Student: This site poses a mixed chemical problem: a strongly acidic loop runs beside a greasy patch, with a few arginines close by. A binder has to satisfy charge and cover oil at once. The target is a phosphopantetheine-binding protein from Patulibacter, perhaps one domain of it.
Target: MTPAETSPVPRTIEELRRTVGGLVGEDPDAISDDDDLVLDWALDSVRAMTFVGGLRKAGVEVTLLELTEAPTLSAWWALISARADGAR
The starting binder is an antibody Fv, heavy chain (H:) then light chain (L:), each numbered straight along its own sequence: VH: QVQLVQSGAEVKKPGASVKVSCKASGYTFAFYNIHWVRQAPGQGLEWMGNIWPLFGLTNYAEKFKNRVTMTRDTSISTAYMELSRLRSDDTAVYYCARSEGGFKLDYWGQGTLVTVSS VL: DIVMTQSPLSLPVTPGEPASISCRSSQNLVRPKGIQYLEWYLQKPGQSPQLLIYKVSNRFSGVPDRFSGSGSGTDFTLKISRVEAEDVGVYYCFQSSRKSATFGQGTKVEIK

Backbone model:
């Protein structure tokens, strides 16, 4: 509980949605799973790197390139959840 | 049940600092912003700033940016607002409030009265 | 900072009658995706503020349907279709942006 509450690694797609809402400064409930986070929601590279950095410090190895190749909640969730399971 | 519980009333002299705490429960603290809002006696609400606990990122209202510091301790689900160089017109009730993505302040603390008097 | 200007600042009402509060922003609040983060809060006497309306017109959970919000751009309105005694208090409009937020001055609604 405490490590999960202080960790940037989302345990559900809804936690990821809330994190992304914070990264782009928008209502997370307005962000659809397949919206383009860069083009539709103006996610910038500084904010994306903040997220990448947080995930890596928590042992989830992702790259900025991987996140930007398919910049959607659904694609990010699939990538992160697969790599979070592997990191355990 | 979401709750925000604030520290108790403070009496300070001009020139001092005050640090108000806001302990959150009933939700995952790191993923929701905490806003600080004050209200001087008989006056309206005044937004001071917010903090995103996940990364410790803050935004401050221009009026307060040189005197306010907002921090958090995610291990105890607690946010803090410190206001320095206090003056008599800083006497107010200080509220914390939770938001989603920086918006929609859905749960509020009970408020903390800070009195600044000589 | 965006300035939020409410009108009227004092609104005495008769129970059962409608009430309307205006809020004007110094800048257009429409974001590129069309979202407007304009909210309304009620502070009842002796209480912390409570959320009524978010994103211009969405009622928060548990808020009676006699409350409605409308507007766009710089002009926004909160309406109470039939004022009840429990509706007394101070109403605030509120805007938030990615880096800052601002309350209006408040409108005191009281039974005359």
């Amino acid at each position: 509980m405490t490590p999960a509450e202080t960790s940037p690694v989302p345990r559900t797609i809804e936690e990821l949605r809330r994190t992304v809402g914070g990264l782009v400064g928008e209502d997370p409930d307005a962000i659809s799973d397949d919206d383009d986070l860069v083009l539709d929601w103006a996610l910038d590279s500084v904010r994306a790197m903040t997220f990448v950095g947080g995930l890596r410090k928590a042992g989830v190895e992702v790259t900025l390139l991987e996140l930007t190749e398919a910049p959607t909640l659904s694609a990010w969730w699939a990538l992160i959840s697969a790599r979070a399971d592997g990191a355990r | 049940q979401v709750q925000l519980v604030q520290s108790g009333a403070e009496v300070k002299k001009p020139g001092a600092s005050v640090k108000v705490s806001c302990k959150a429960s009933g939700y995952t603290f790191a993923f929701y912003n905490i806003h600080w809002v004050r209200q001087a006696p008989g006056q309206g609400l005044e937004w001071m700033g917010n903090i995103w606990p996940l990364f410790g990122l803050t935004n401050y209202a221009e009026k307060f940016k040189n005197r306010v510091t907002m921090t958090r301790d995610t291990s105890i689900s607690t946010a803090y607002m410190e206001l320095s160089r206090l003056r008599s017109d800083d006497t107010a009730v200080y509220y914390c409030a939770r938001s989603e993505g920086g918006f929609k302040l859905d749960y509020w603390g009970q408020g903390t009265l800070v009195t600044v008097s000589s | 900072d965006i300035v939020m200007t409410q009108s009227p600042l004092s609104l005495p009402v008769t129970p059962g009658e409608p009430a309307s509060i205006s809020c004007r922003s110094s800048q257009n609040l429409v974001r590129p995706k069309g979202i407007q983060y304009l909210e309304w809060y009620l502070q009842k006497p002796g209480q912390s503020p409570q959320l009524l309306i978010y994103k211009v017109s969405n009622r928060f959970s548990g808020v009676p349907d006699r409350f409605s919000g409308s507007g766009s751009g710089t002009d926004f309105t909160l309406k109470i279709s039939r004022v009840e005694a429990e509706d007394v208090g101070v109403y605030y409009c509120f805007q938030s942006s990615r880096k800052s937020a601002t309350f209006g001055q408040g409108t005191k609604v009281e039974i005359k």
How does it hold on?

Tutor: Every structure and ranking here is computed, not measured, and the predicted effects on binding may be mistaken. In the model, H:Phe55 and H:Trp52 cover the greasy patch around the target's Leu23 and Phe51. L:Arg31, L:Tyr37, L:Lys55 and L:Arg98 work on the acidic loop at the target's Glu26 and Asp27. The starting design is our first current lead.

Student: Take H:Phe55Glu/H:Gly101His, in CDR-H2 and CDR-H3. How should it be ranked against the current lead?

Tutor: Far below it, by prediction, so the lead stays. H:Phe55 rests on the target's Thr50 and Phe51, while H:Gly101 only grazes Gly21, Gly22, Gly25 and Glu26. Neither new side chain can be placed reliably. A charged glutamate probably suits that greasy spot poorly, but the two edits aren't separated.

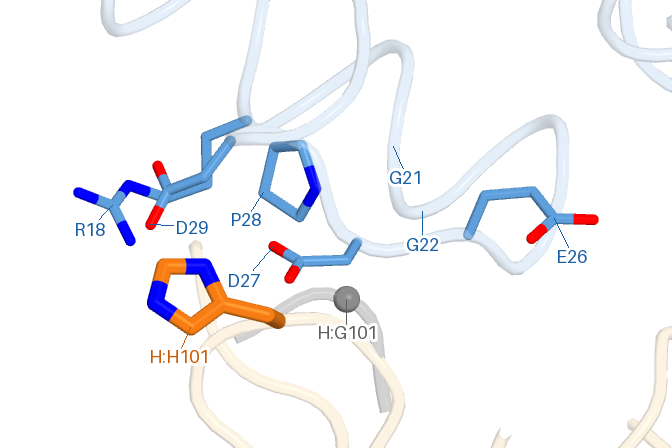
H:Gly101His beside the target's Gly21, Gly22 and Glu26, with the old side chain gray, the new one orange and the target blue. Throughout, dashed lines are the polar contacts of just the one model drawn; the description keeps to bonds found in a majority of the models.

Student: Would the binder bind better or worse after H:Tyr32Phe/L:Arg98Gln, in CDR-H1 and CDR-L3?

Tutor: Better, the prediction says, and this design becomes the current lead. H:Tyr32 hydrogen-bonds to the target's Arg18; phenylalanine loses that and has no lasting contact. L:Arg98 has a salt bridge with Glu26 and a hydrogen bond to the backbone of Val24. Glutamine keeps the Val24 bond, adds one to the backbone of Trp41, and hydrogen-bonds to Glu26. Perhaps its neutral, polar amide serves this spot well, though the pair can't be split.

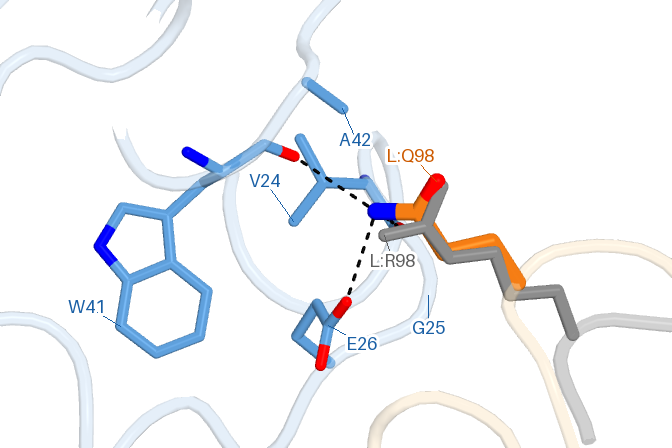
L:Arg98Gln near the target's Val24, Glu26 and Trp41.

Student: Is H:Leu54Val/L:Tyr37Phe, in CDR-H2 and CDR-L1, an improvement over the current lead?

Tutor: No, it is predicted to be a large step backward, and the lead is unchanged. H:Leu54 sits against the target's Pro8. L:Tyr37 hydrogen-bonds to Glu26 and to the backbone of Asp27, and lies against both residues. Neither replacement has a dependable position. Phenylalanine lacks the hydroxyl needed for those hydrogen bonds, a likely part of the loss, but valine came along too.

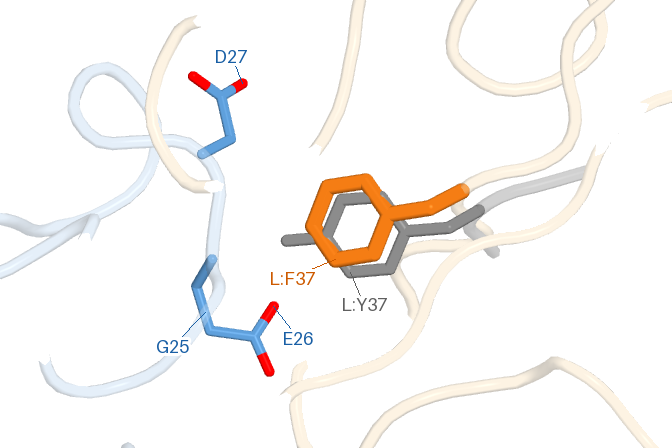
L:Tyr37Phe by the target's Glu26 and Asp27.

Student: Next, H:Phe103Arg in CDR-H3, on its own. Should I prioritize it when choosing which binders to make?

Tutor: No, deprioritize it; predicted binding falls sharply, and the lead holds. H:Phe103 lies against the target's Asp27. Arginine instead hydrogen-bonds to the backbone of Gly25, and across the interface H:Phe55 loses Leu23 while H:Leu57 loses Arg47 and Thr50. A positive charge near an acidic loop sounds sensible, so the likelier problem is the missing aromatic ring. The contacts don't settle it.

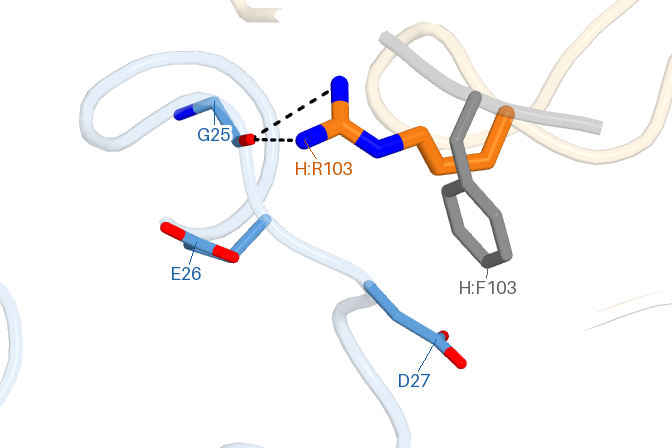
H:Phe103Arg near the target's Gly25, Glu26 and Asp27.

Student: Tell me whether H:Phe103Asn/L:Lys33Arg/L:Tyr37Met gains or loses affinity.

Tutor: It loses affinity, and heavily, in the prediction; the lead stays put. H:Phe103 and L:Tyr37 hold the places just described, and L:Lys33, in CDR-L1, has a salt bridge with the target's Asp35 and touches Asp40 and Trp41. None of the three new side chains is placed with confidence. Asparagine and methionine both give up an aromatic ring, which may matter, but no single edit can be blamed.

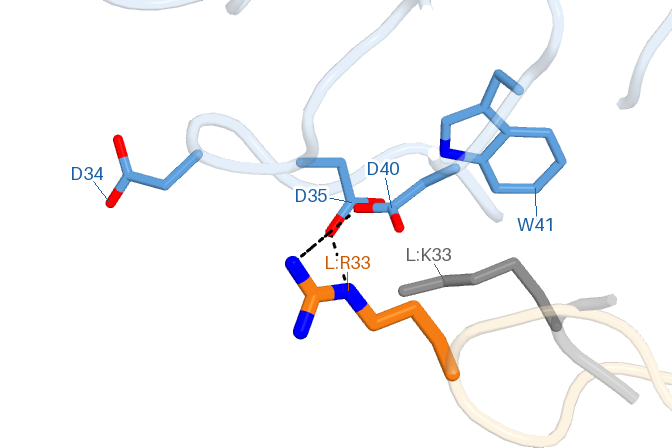
L:Lys33Arg facing the target's Asp35, Asp40 and Trp41.

Student: I'm curious whether H:Gly101Ser, back in CDR-H3, leaves the target bound more firmly than the current lead does.

Tutor: Yes, more firmly, according to the model, and it becomes the current lead. Glycine offers only a backbone-to-backbone hydrogen bond with the target's Glu26. The serine side chain hydrogen-bonds to the backbones of Gly22 and Glu26. A small hydroxyl probably fits here and finds polar partners. That seems to outweigh the loss of L:Gln98's hydrogen bond to Glu26.

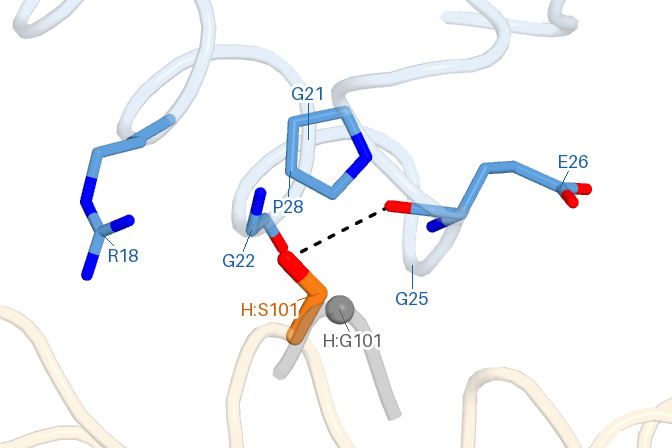
H:Gly101Ser at the target's Gly22 and Glu26.

Student: What about L:Lys33Leu alone? How should it rank against the current lead?

Tutor: Below it, the predictions suggest, so it isn't carried forward. L:Lys33 touches the target's Asp40 and Trp41; leucine keeps only Trp41. The uncharged side chain can still cover the tryptophan, but it can't answer the acidic residues around it, which is the likely cost.

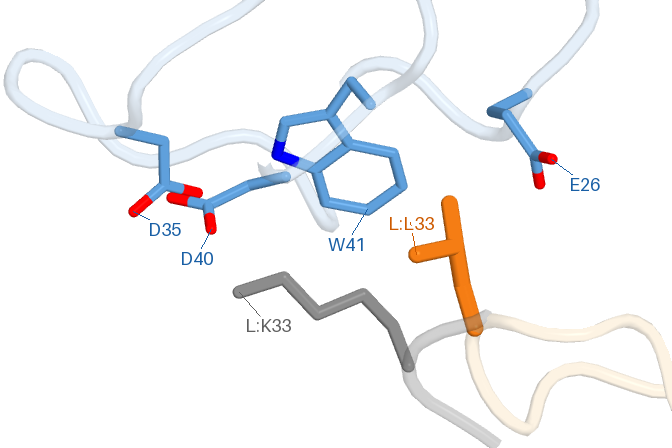
L:Lys33Leu by the target's Asp35, Asp40 and Trp41.

Student: Now three edits within CDR-H2: H:Leu54Asn/H:Phe55Leu/H:Asn59Thr. Would the binder bind better or worse with them?

Tutor: Much worse, as predicted, and the lead remains. Asparagine 54 still rests on the target's Pro8, and residue 59 grazes Arg47 before and after. The visible change is at 55: phenylalanine covers Pro8, Thr19, Thr50 and Phe51, while leucine reaches only Thr50. The smaller side chain probably leaves greasy surface uncovered, though three edits moved together.

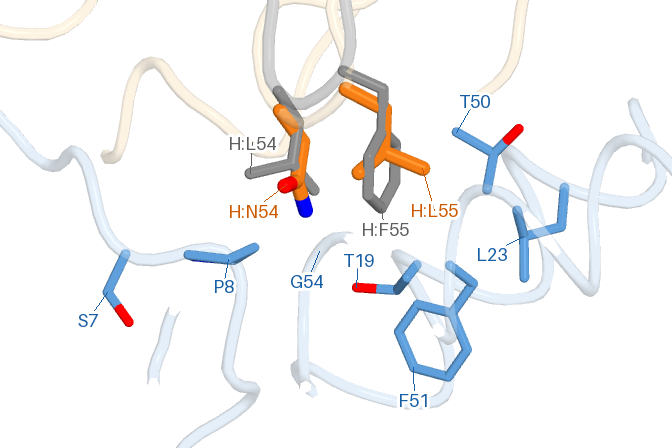
H:Leu54Asn and H:Phe55Leu around the target's Pro8, Thr50 and Phe51.

Student: Is H:Trp52Leu/L:Pro32Arg, in CDR-H2 and CDR-L1, an improvement over the current lead?

Tutor: No, it's a step backward in the prediction, and the lead stands. H:Trp52 spans the target's Thr19, Gly22 and Leu23; leucine keeps only Gly22. Meanwhile L:Pro32, which just brushes Asp40, becomes an arginine that hydrogen-bonds to that residue's backbone and lies on Trp41 and Ala42. So contacts grow on the light chain and shrink on the heavy. Losing the large aromatic is the more plausible cause, but the pair isn't separated.

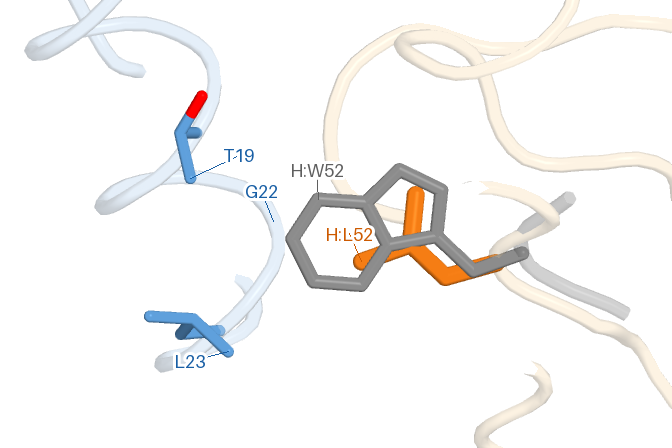
H:Trp52Leu over the target's Thr19, Gly22 and Leu23.

Student: Should I prioritize H:Ala30Thr/L:Pro32Arg/L:Lys33Arg, one edit in CDR-H1 and two in CDR-L1?

Tutor: Yes, prioritize it; binding is predicted to rise, and this is the new current lead. Residue H:30 only skims the target, Thr6 before and Glu5 after. L:Arg32 covers Trp41 and Ala42, where proline barely met Asp40. L:Arg33 forms salt bridges with Asp35 and Asp40 and keeps its place on Trp41. Positive charge beside acidic residues is a reasonable explanation, but credit belongs to the set.

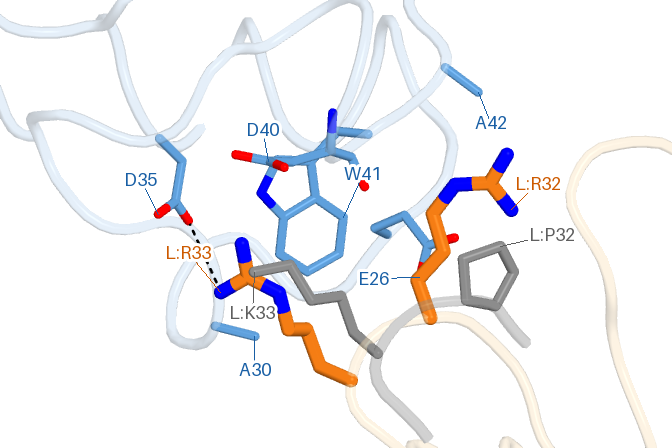
L:Pro32Arg and L:Lys33Arg around the target's Asp35, Asp40, Trp41 and Ala42.

Student: Now H:Phe31Ile in CDR-H1, by itself. Does it gain or lose affinity?

Tutor: It loses affinity, by prediction, so the lead is kept. H:Phe31 lies against the target's Glu15, and isoleucine makes no steady contact. A smaller side chain without a ring probably fills this edge less well.

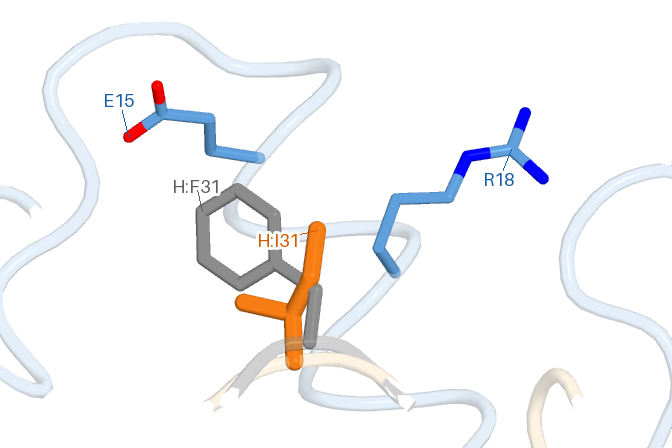
H:Phe31Ile near the target's Glu15 and Arg18.

Student: Does pairing it with a neighbor, as H:Phe31Ile/H:Asn33Leu, leave the target bound more firmly than the current lead does?

Tutor: No, less firmly, the model expects, and the lead is unchanged. Isoleucine now just skims the target's Arg18 and still misses Glu15. Residue H:33 has no lasting contact as asparagine or as leucine, so the contacts show nothing of its own effect. The loss of the aromatic at 31 remains the simplest reading.

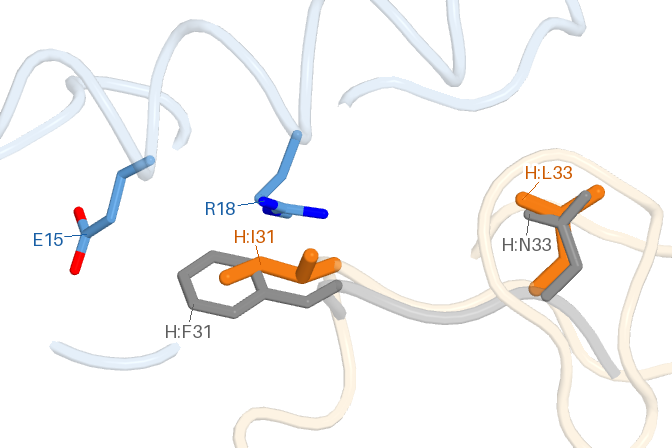
H:Phe31Ile and H:Asn33Leu near the target's Glu15 and Arg18.

Student: How should H:Trp52Leu/H:Phe55Val, two CDR-H2 edits, be ranked against the current lead?

Tutor: Below it, in the predicted order, so the lead holds. Leucine 52 keeps the target's Gly22 and Leu23 but drops Thr19; valine 55 keeps Thr50 and Phe51 but drops Pro8. New backbone hydrogen bonds from H:Tyr27 and H:Phe29 to Glu5 don't appear to compensate. Two large aromatics shrinking together probably cover less greasy surface.

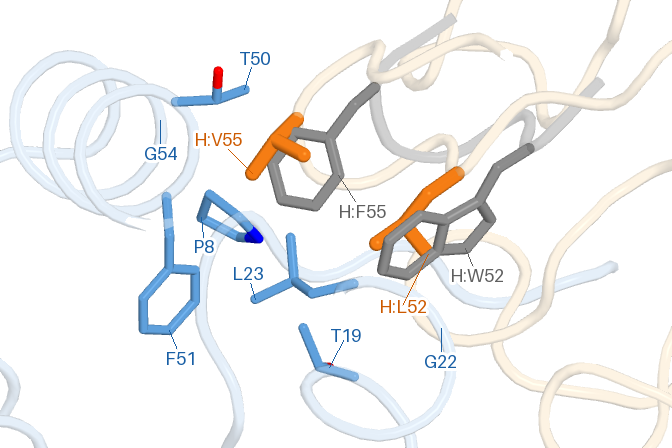
H:Trp52Leu and H:Phe55Val across the target's Thr19, Leu23, Thr50 and Phe51.

Student: Would H:Phe31Ile/H:Phe32His/L:Lys99Leu, in CDR-H1 and CDR-L3, bind better or worse?

Tutor: Worse, apparently, if the prediction holds, and the lead stays. Isoleucine 31 swaps the target's Glu15 for Arg18. Residue H:32 grazes Arg18 either way, and L:99 has no steady contact before or after. Losing the ring at 31 is again a plausible factor, but the contacts say little about the other two.

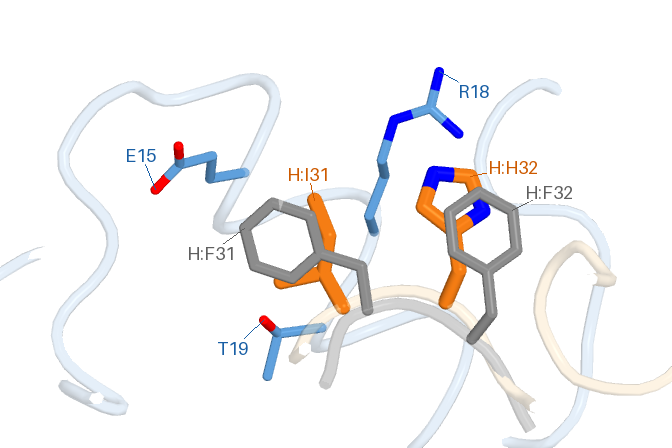
H:Phe31Ile and H:Phe32His by the target's Glu15 and Arg18.

Student: Is H:Phe31Ile/H:Phe55Val an improvement over the current lead?

Tutor: No, it is predicted to be a large step backward, and the lead survives. Isoleucine 31 does touch the target's Glu15 here, and Arg18 too, so lost contact at 31 isn't the explanation. Valine 55 keeps only Thr50, giving up Pro8 and Phe51. Less aromatic bulk in both places may be what hurts, despite new hydrogen bonds to Glu5 and Ser7.

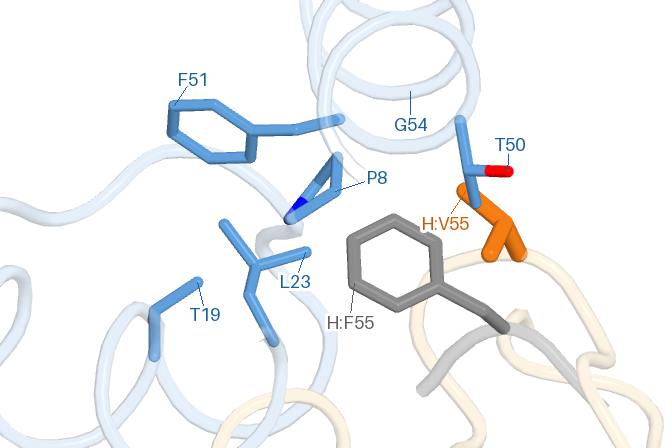
H:Phe55Val at the target's Pro8, Thr50 and Phe51.

Student: And H:Phe31Ile/H:Trp52Leu? Should I prioritize it?

Tutor: No, deprioritize it; predicted binding falls sharply, and the lead is retained. Isoleucine again meets the target's Glu15 and Arg18, but leucine 52 holds only Gly22, without Thr19 or Leu23. The smaller side chain probably covers that patch poorly, though the edits' shares can't be divided.

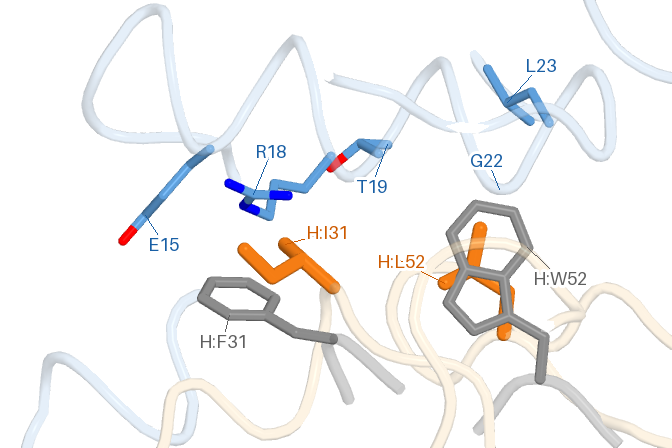
H:Phe31Ile and H:Trp52Leu near the target's Glu15, Arg18, Gly22 and Leu23.

Student: Which design finishes as the best?

Tutor: The one that introduced H:Ala30Thr/L:Pro32Arg/L:Lys33Arg, which also carries H:Tyr32Phe, L:Arg98Gln and H:Gly101Ser. It is predicted to rank far above the starting design.
Final design: VH: QVQLVQSGAEVKKPGASVKVSCKASGYTFTFFNIHWVRQAPGQGLEWMGNIWPLFGLTNYAEKFKNRVTMTRDTSISTAYMELSRLRSDDTAVYYCARSESGFKLDYWGQGTLVTVSS VL: DIVMTQSPLSLPVTPGEPASISCRSSQNLVRRRGIQYLEWYLQKPGQSPQLLIYKVSNRFSGVPDRFSGSGSGTDFTLKISRVEAEDVGVYYCFQSSQKSATFGQGTKVEIK

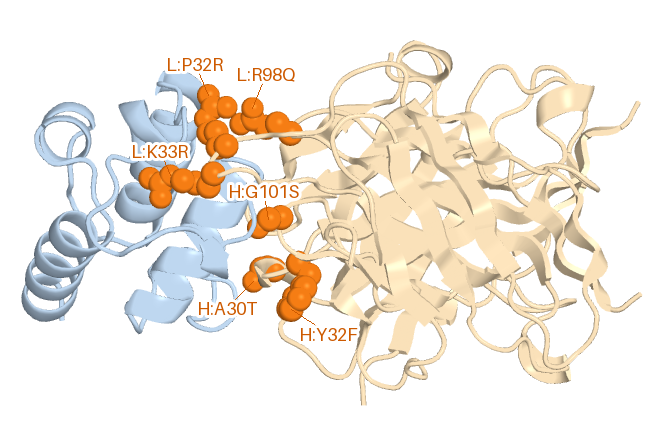
The whole final complex, target pale blue and binder pale orange, with the side chains that differ from the start as orange spheres.

Student: So what does this target want from a binder?

Tutor: The predictions favor large aromatics on the heavy chain. Keep phenylalanine at H:31, where isoleucine lost even alone, and at H:103, where arginine alone lost heavily. Keep H:Trp52 and H:Phe55 over the target's Gly22, Leu23, Thr50 and Phe51; smaller or charged replacements lost every time, though always in company. At H:101, a small hydroxyl is favored, on the evidence of serine alone.

On the light chain, they favor positive charge at L:33, facing Asp35 and Asp40: leucine alone lost there. Arginine at 33 appeared in both a losing and a winning set, so its own worth is unproven, as is that of arginine at L:32. Tyrosine at L:37 looks valuable for its hydrogen bonds to the acidic loop, and glutamine at L:98 looks suitable, but neither was tested alone. Above all, avoid trimming the aromatics over the greasy patch or removing the charge that faces the acids.